A binder for this site on the Acinetobacter DUF1311 domain-containing protein faces a mixed surface, where exposed phenylalanine and leucine side chains lie among lysines, arginines and acidic residues. Covering the greasy parts means coming close to their charged neighbors, which are costly to strip of water unless they get a partner in return.

The target sequence: MRKAIFLISALFSVGLHANPVNCEDITNKIDEKTKSIAFEKVFEIERAKSVDGMMFVKSRNIPQYQNEISLFMQQSRDMGCPAYTGDITGAPYFKHAQKCIDSKLRDREACDKRNWKNTP

The starting design, a helical minibinder of 79 residues: SEEEIDREYFELLLEYAFWEFYREAKGKSAAEVRRIAAKYREYLAEIYAETYKPEYEPIYQEALAHFERIFRVVLARAQ

Modelled complex:
Amino acid sequence: MRKAIFLISALFSVGLHANPVNCEDITNKIDEKTKSIAFEKVFEIERAKSVDGMMFVKSRNIPQYQNEISLFMQQSRDMGCPAYTGDITGAPYFKHAQKCIDSKLRDREACDKRNWKNTP
Amino acid sequence: SEEEIDREYFELLLEYAFWEFYREAKGKSAAEVRRIAAKYREYLAEIYAETYKPEYEPIYQEALAHFERIFRVVLARAQ
Repeated sequence: MRKAIFLISALFSVGLHANPVNCEDITNKIDEKTKSIAFEKVFEIERAKSVDGMMFVKSRNIPQYQNEISLFMQQSRDMGCPAYTGDITGAPYFKHAQKCIDSKLRDREACDKRNWKNTP
Repeated sequence: SEEEIDREYFELLLEYAFWEFYREAKGKSAAEVRRIAAKYREYLAEIYAETYKPEYEPIYQEALAHFERIFRVVLARAQ
């Protein structure tokens, strides 16, 4: 009986020791994808100055990021998390994206999306 | 994750270099396109050297292959 109780307790503890609250993680993932959208929108404007800008499109693009955000929002609802109310268009991050692109991505601090602040 | 953010930055930096190469080389003579391509190959190598992680080697090799495809397209269109 003690071994069974210990094993059950160990199983319950595994997830709690490894990760923080899942709602916060999902929110952070939505924010990260929103920043990626901001970067792509600003860079798309730069590429649109050239007719052949499509030649440099990676497999990742704005529709893919939007789909990922939709999936994260569904997961958030399924887990019972508070409704996500932030801007997902990328607009609050355009200034940071522009600063990164202006440096030709060579300013690592400016291009580190962890440093990008929401600017309404 | 932190690792995904850093890897994404490395990939974007390489892609931006491809974009810069194209903008500089488009419409140039074949000799100029080759000279500009040589400059950007050295720049790609500098990016890799400055951001090296062992797991990035396949990403870098694929980027070199992609750059060479872009180079061949630009060269075929050169004057």

The structures and binding effects described here are a prediction model's presumably sensible estimates, and none has been measured. Each step mutates the binder's baseline, the best design so far, and is compared with it.

## Step 1: E20Y and K26N

Together, E20Y and K26N lower predicted affinity. E20, on helix 1, forms a salt bridge with target K104, while the loop residue K26 only brushes target S50. Losing the charge pair is a plausible cause, but the mutant cannot be placed reliably and the two effects cannot be separated.

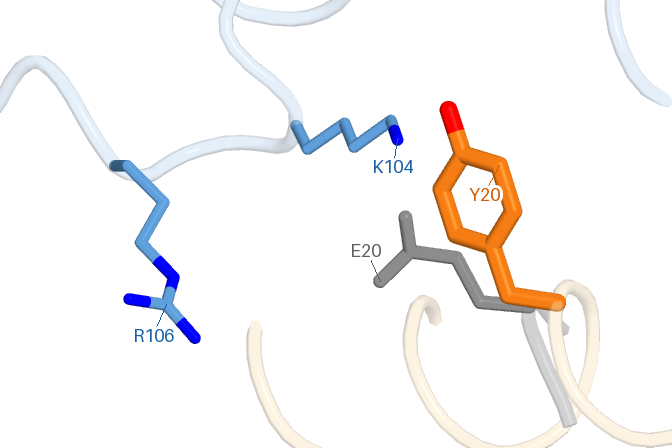
E20Y near target K104 and R106, with the old side chain in gray, the new one in orange and target residues in blue. Each close-up shows one of several predicted models, with close polar atoms joined by dashes; some don't hold up in repeat predictions, and the text doesn't count them.

## Step 2: K26R

K26R leaves predicted affinity about the same. Arginine keeps the positive charge and, like lysine, just grazes target S50. The starting design remains the baseline.

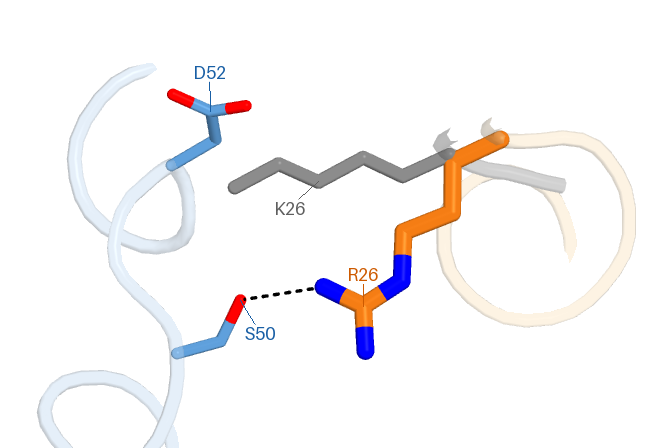
K26R beside target S50 and D52.

## Step 3: L12Y

L12Y, in the middle of helix 1, brings a large predicted gain. Leucine rests against target F39 alone, whereas tyrosine reaches F39, F43 and L105 and hydrogen-bonds to E40. A ring with a polar tip seems well suited to a hydrophobic patch with an acid at its edge.

Elsewhere, binder E4 gains a salt bridge with target K33, and packing rearranges around target M55, F56 and V57. L12Y enters the baseline.

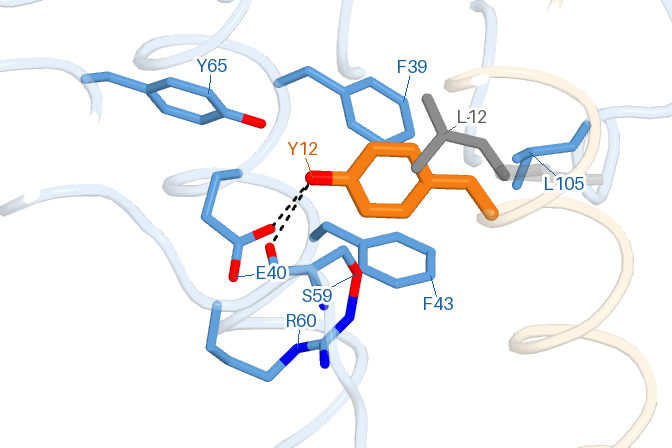
L12Y among target F39, E40, F43 and L105.

## Step 4: R23Q

With R23Q, predicted affinity falls. Near the end of helix 1, arginine lies against target S50 and hydrogen-bonds to it. The shorter, neutral glutamine finds no lasting contact, and binder W19 also loses its packing with target F43 and S50. R23 stays.

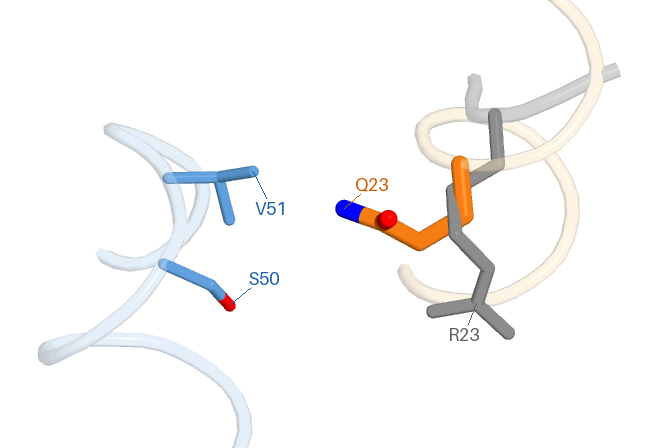
R23Q near target S50 and V51.

## Step 5: E8Y

E8Y produces a large predicted loss. This helix 1 glutamate hydrogen-bonds to target S36 and pairs with target K113. Tyrosine removes the charge and adds bulk, and either could matter, since the mutant complex is too uncertain to interpret.

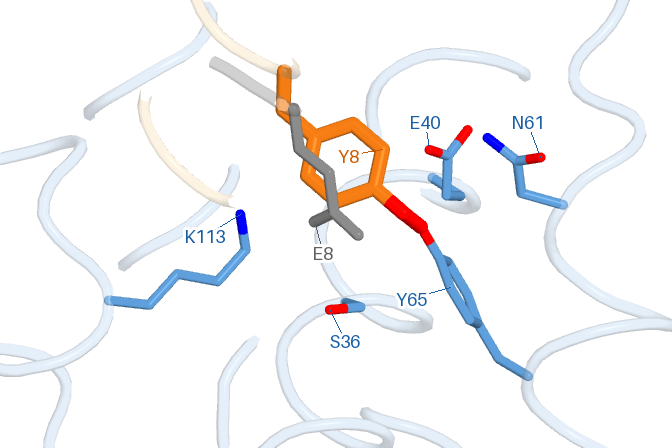
E8Y with target S36, E40 and K113.

## Step 6: S1D and E8N

Predicted affinity drops sharply with S1D and E8N. The binder's first residue bonds through its backbone to target E32, so an aspartate there might meet repulsion, while asparagine at position 8 cannot form the salt bridge to target K113. With no dependable placement for the mutant, both explanations remain guesses.

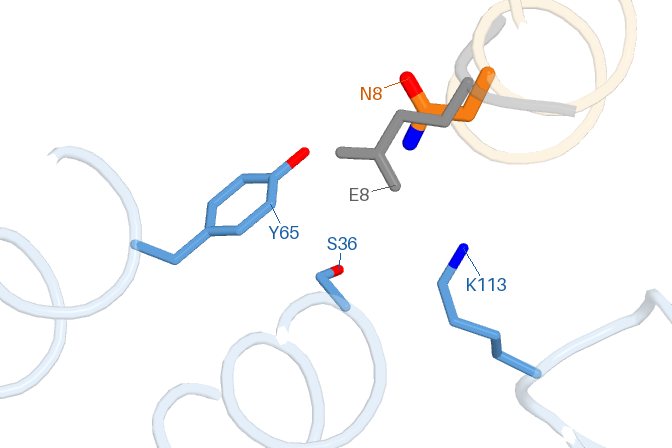
E8N near target S36, Y65 and K113.

## Step 7: E8Y and E15D

Combining E8Y with E15D gives a large predicted loss. In the baseline, E15 lies along target F43 and V57 and forms salt bridges with R47 and R60. Aspartate has less reach, but its position is unresolved. E8Y is already very costly alone, so this says little about E15D.

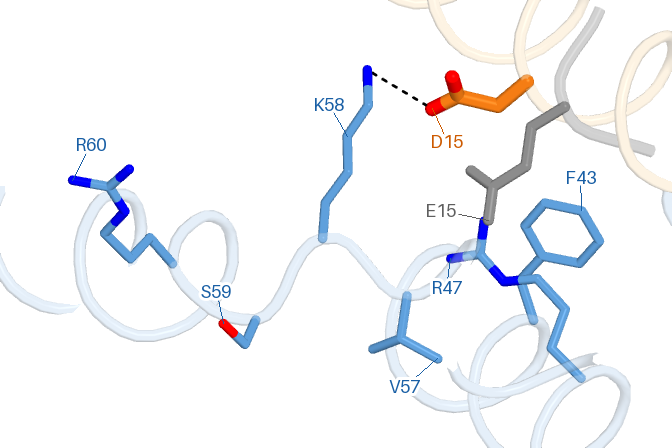
E15D among target F43, R47, V57 and R60.

## Step 8: Y9F

Y9F removes only a hydroxyl from helix 1, and predicted affinity falls steeply. Tyrosine hydrogen-bonds to the backbone of target L105 and sits against L105, R108 and C111. Phenylalanine still touches L105 and C111 but loses the bond and the R108 contact.

Binder E2, I5 and D6 also lose contacts with target R114, which suggests that the hydroxyl helps position this whole end of the helix.

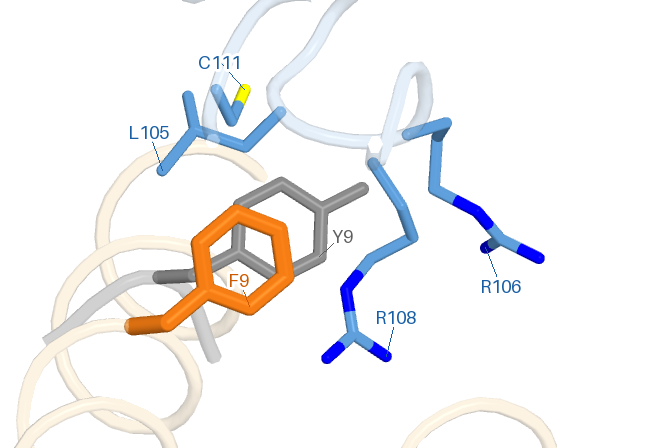
Y9F beside target L105, R108 and C111.

## Step 9: Y12L and Y22L

The pair Y12L and Y22L causes a large predicted loss. Position 12 goes back to touching only target F39. Position 22 gives up its hydrogen bond to target D52 and settles against G53 and F56 as the binder shifts. Undoing step 3 probably explains much of the loss, leaving the share of Y22L unknown.

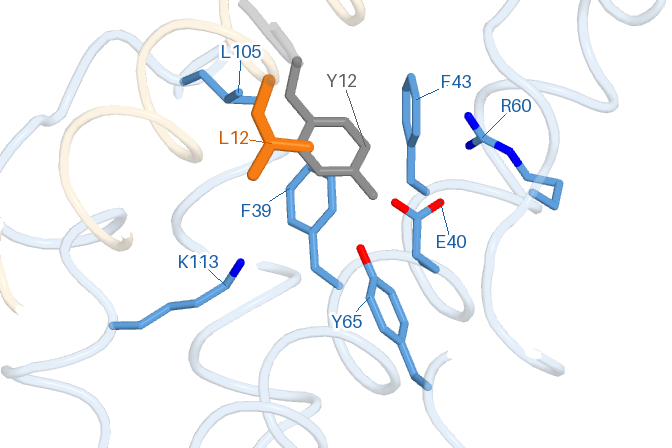
Y12L with target F39, E40, F43 and L105.

## Step 10: E2D

Predicted affinity rises with E2D, at the start of helix 1. The shorter acid keeps the salt bridge to target R114 but no longer packs against it, and binder V73 replaces F18 in touching target M55. These small changes do not clearly explain the gain. The baseline now carries L12Y and E2D.

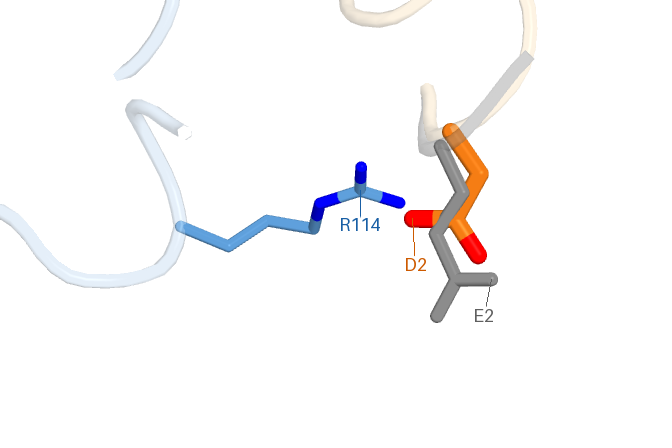
E2D next to target R114.

## Step 11: R23Y

R23Y leads to a large predicted loss. Arginine hydrogen-bonds to target S50, and tyrosine both bonds to that residue's backbone and leans on it, though binder V73 loses touch with target M55. The contacts hardly account for so steep a fall. The missing positive charge, near target E46, may contribute.

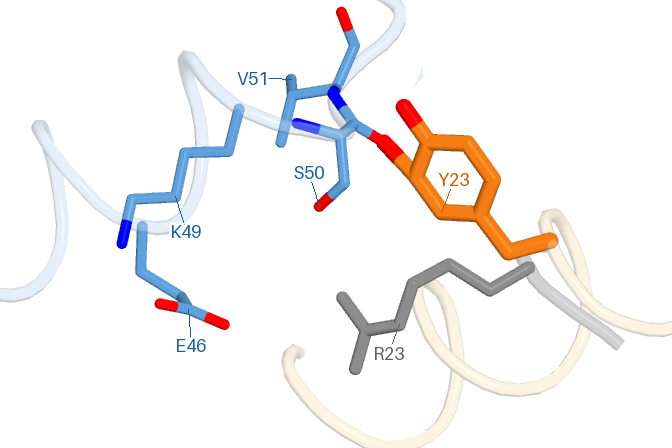
R23Y near target E46, K49, S50 and V51.

## Step 12: Y9I and K26H

With Y9I and K26H, predicted affinity falls far below the baseline. Isoleucine lacks tyrosine's ring and hydroxyl, and only skims target L105 and C111. Position 26 has no stable contact before or after, so Y9I is the likelier cause, in line with step 8.

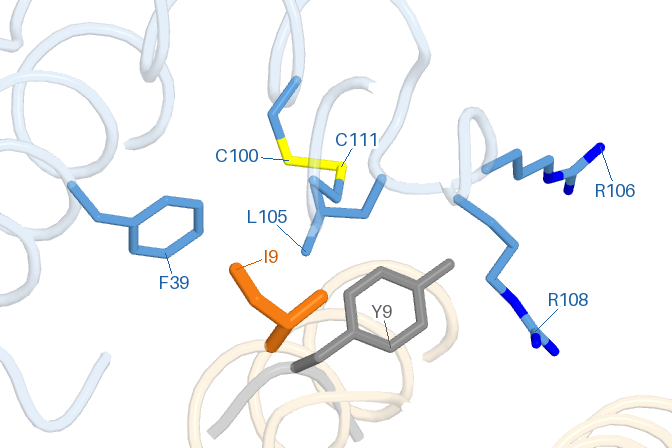
Y9I with target L105, R108 and C111.

## Step 13: Y12F and L13N

Y12F and L13N together bring a large predicted loss. Phenylalanine preserves the packing against target F39, E40 and F43 but cannot hydrogen-bond to E40. Asparagine, like the leucine it replaces, touches target L105, and it adds a bond to that backbone. The cost could come from the lost hydroxyl, from a polar amide against a greasy side chain, or from both.

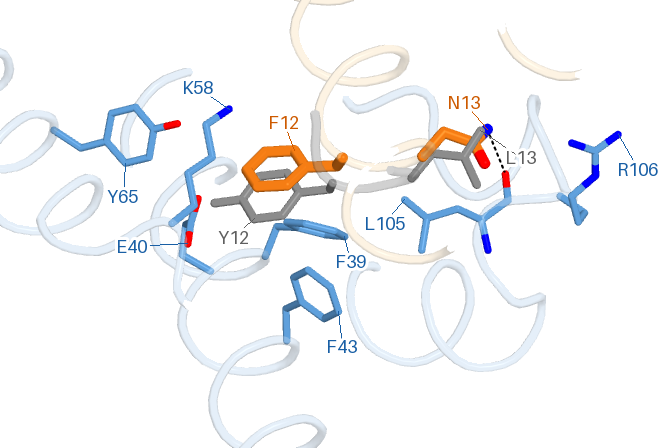
Y12F and L13N facing target F39, E40, F43 and L105.

## Step 14: I5D

I5D lowers predicted affinity. Isoleucine, early in helix 1, nestles against target E32 and R114. Aspartate loses that packing and puts a negative charge close to E32. Repulsion may also unsettle its neighbors, since binder D6 loses its salt bridge to target R114 and binder E8 its hydrogen bond to target S36.

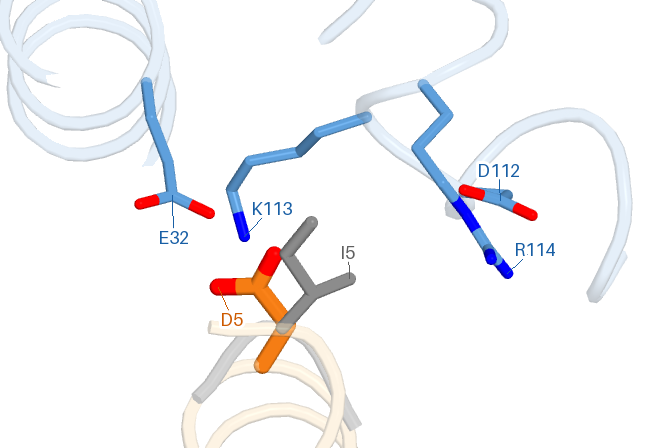
I5D among target E32, K113 and R114.

## Step 15: R23H

R23H results in a predicted loss. Histidine makes only glancing contact with target S50, where arginine offers a hydrogen bond, and binder W19 also slips off S50. Like glutamine and tyrosine, histidine is largely uncharged, which fits a preference for a long, positive side chain here.

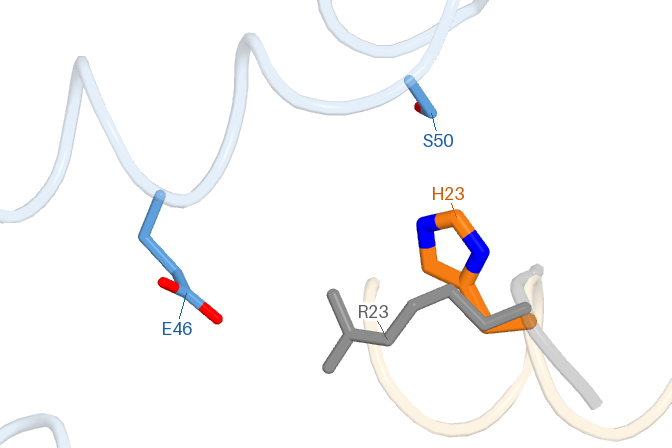
R23H beside target E46 and S50.

## Step 16: E8M

Predicted affinity falls sharply with E8M, and the mutant's binding geometry is uncertain. Methionine is roughly as long as glutamate but cannot reproduce its polar bonds to target S36 and K113. Alongside the tyrosine and asparagine variants, this points to the carboxylate as what matters.

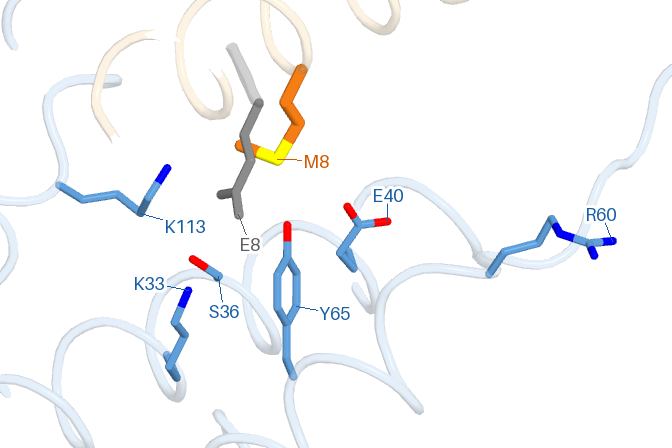
E8M near target K33, S36 and K113.

## Step 17: W19L and T51E

W19L and T51E together yield a predicted gain. On helix 1, leucine retains tryptophan's contacts with target F43 and R47 while giving up S50 and V51. On helix 2, threonine scarcely reaches target R108, whereas glutamate forms a salt bridge with it.

Binder E50 also takes over from E20 in pairing with target R106, and binder R23 gains a hydrogen bond to the backbone of target E46. Better charge pairing may outweigh the lost packing, but neither mutation is tested alone. Both join the baseline.

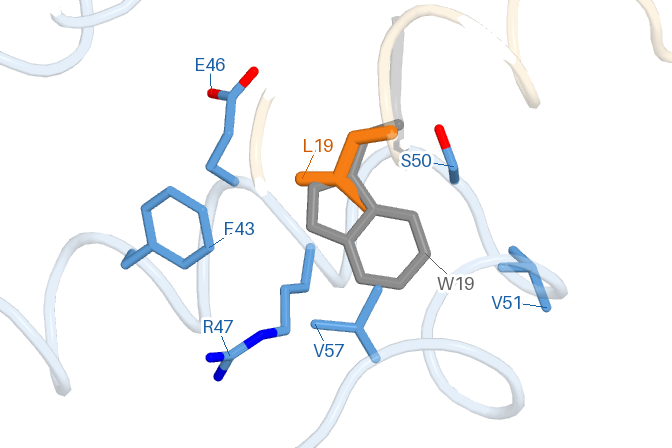
W19L with target F43, R47, S50 and V51.

## Step 18: R23Y

On the updated baseline, R23Y makes predicted affinity fall. Arginine now has a salt bridge and a backbone hydrogen bond with target E46, plus its bond to S50. Tyrosine lies against target K49 and S50 and bonds to the S50 backbone, but loses the links to E46. Charge again seems important, and R23 is kept.

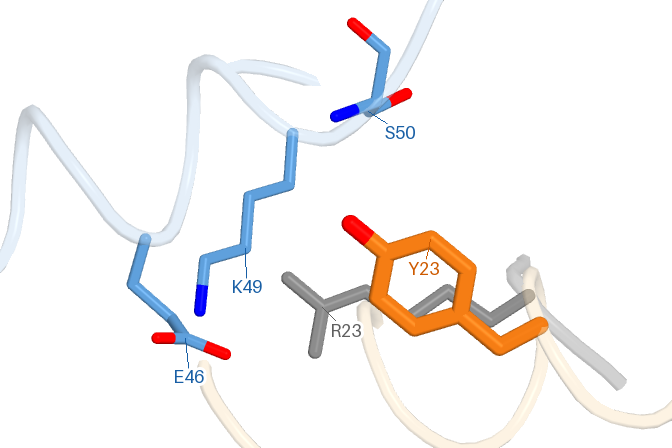
R23Y beside target E46, K49 and S50.

## What this target wants

The best design carries E2D, L12Y, W19L and T51E. It shows a large predicted gain over the start, and its interface is modelled with confidence.

Its sequence: SDEEIDREYFEYLLEYAFLEFYREAKGKSAAEVRRIAAKYREYLAEIYAEEYKPEYEPIYQEALAHFERIFRVVLARAQ

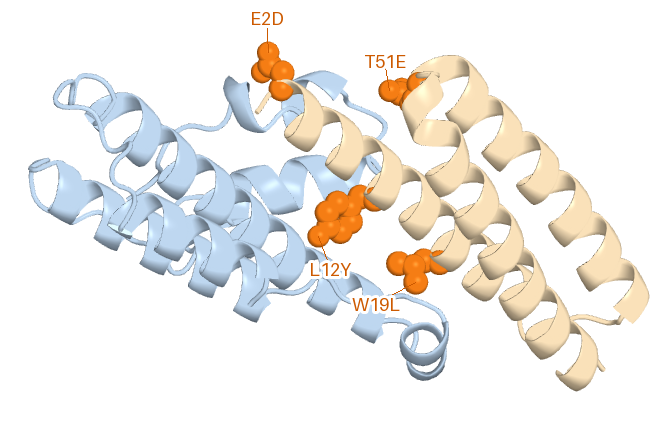
The final complex, with the target in pale blue, the binder in pale orange and side chains that differ from the start as orange spheres.

The predictions favor a helix that covers target F39, F43 and L105, here using binder Y9, Y12, L13, Y16 and L19. Tyrosine suits positions 9 and 12, where it combines packing with hydrogen bonds to the target's L105 backbone and E40, respectively. Position 5 does better with isoleucine than with an acid. On helix 3, binder H66, I70 and V73 cover target F56, though no step tests them.

Around that core, the predictions favor matched charges, above all glutamate at binder position 8 for target S36 and K113, and arginine at 23 for target E46 and S50. Binder acids at 2 and 6 meet target R114, and those at 15, 50 and 51 meet target R47, R106 and R108, respectively. For predicted affinity, the changes to avoid are removing the charge at 8 or 23, dropping the hydroxyl at 9, shrinking 12 to leucine, and placing an acid at 5 beside target E32.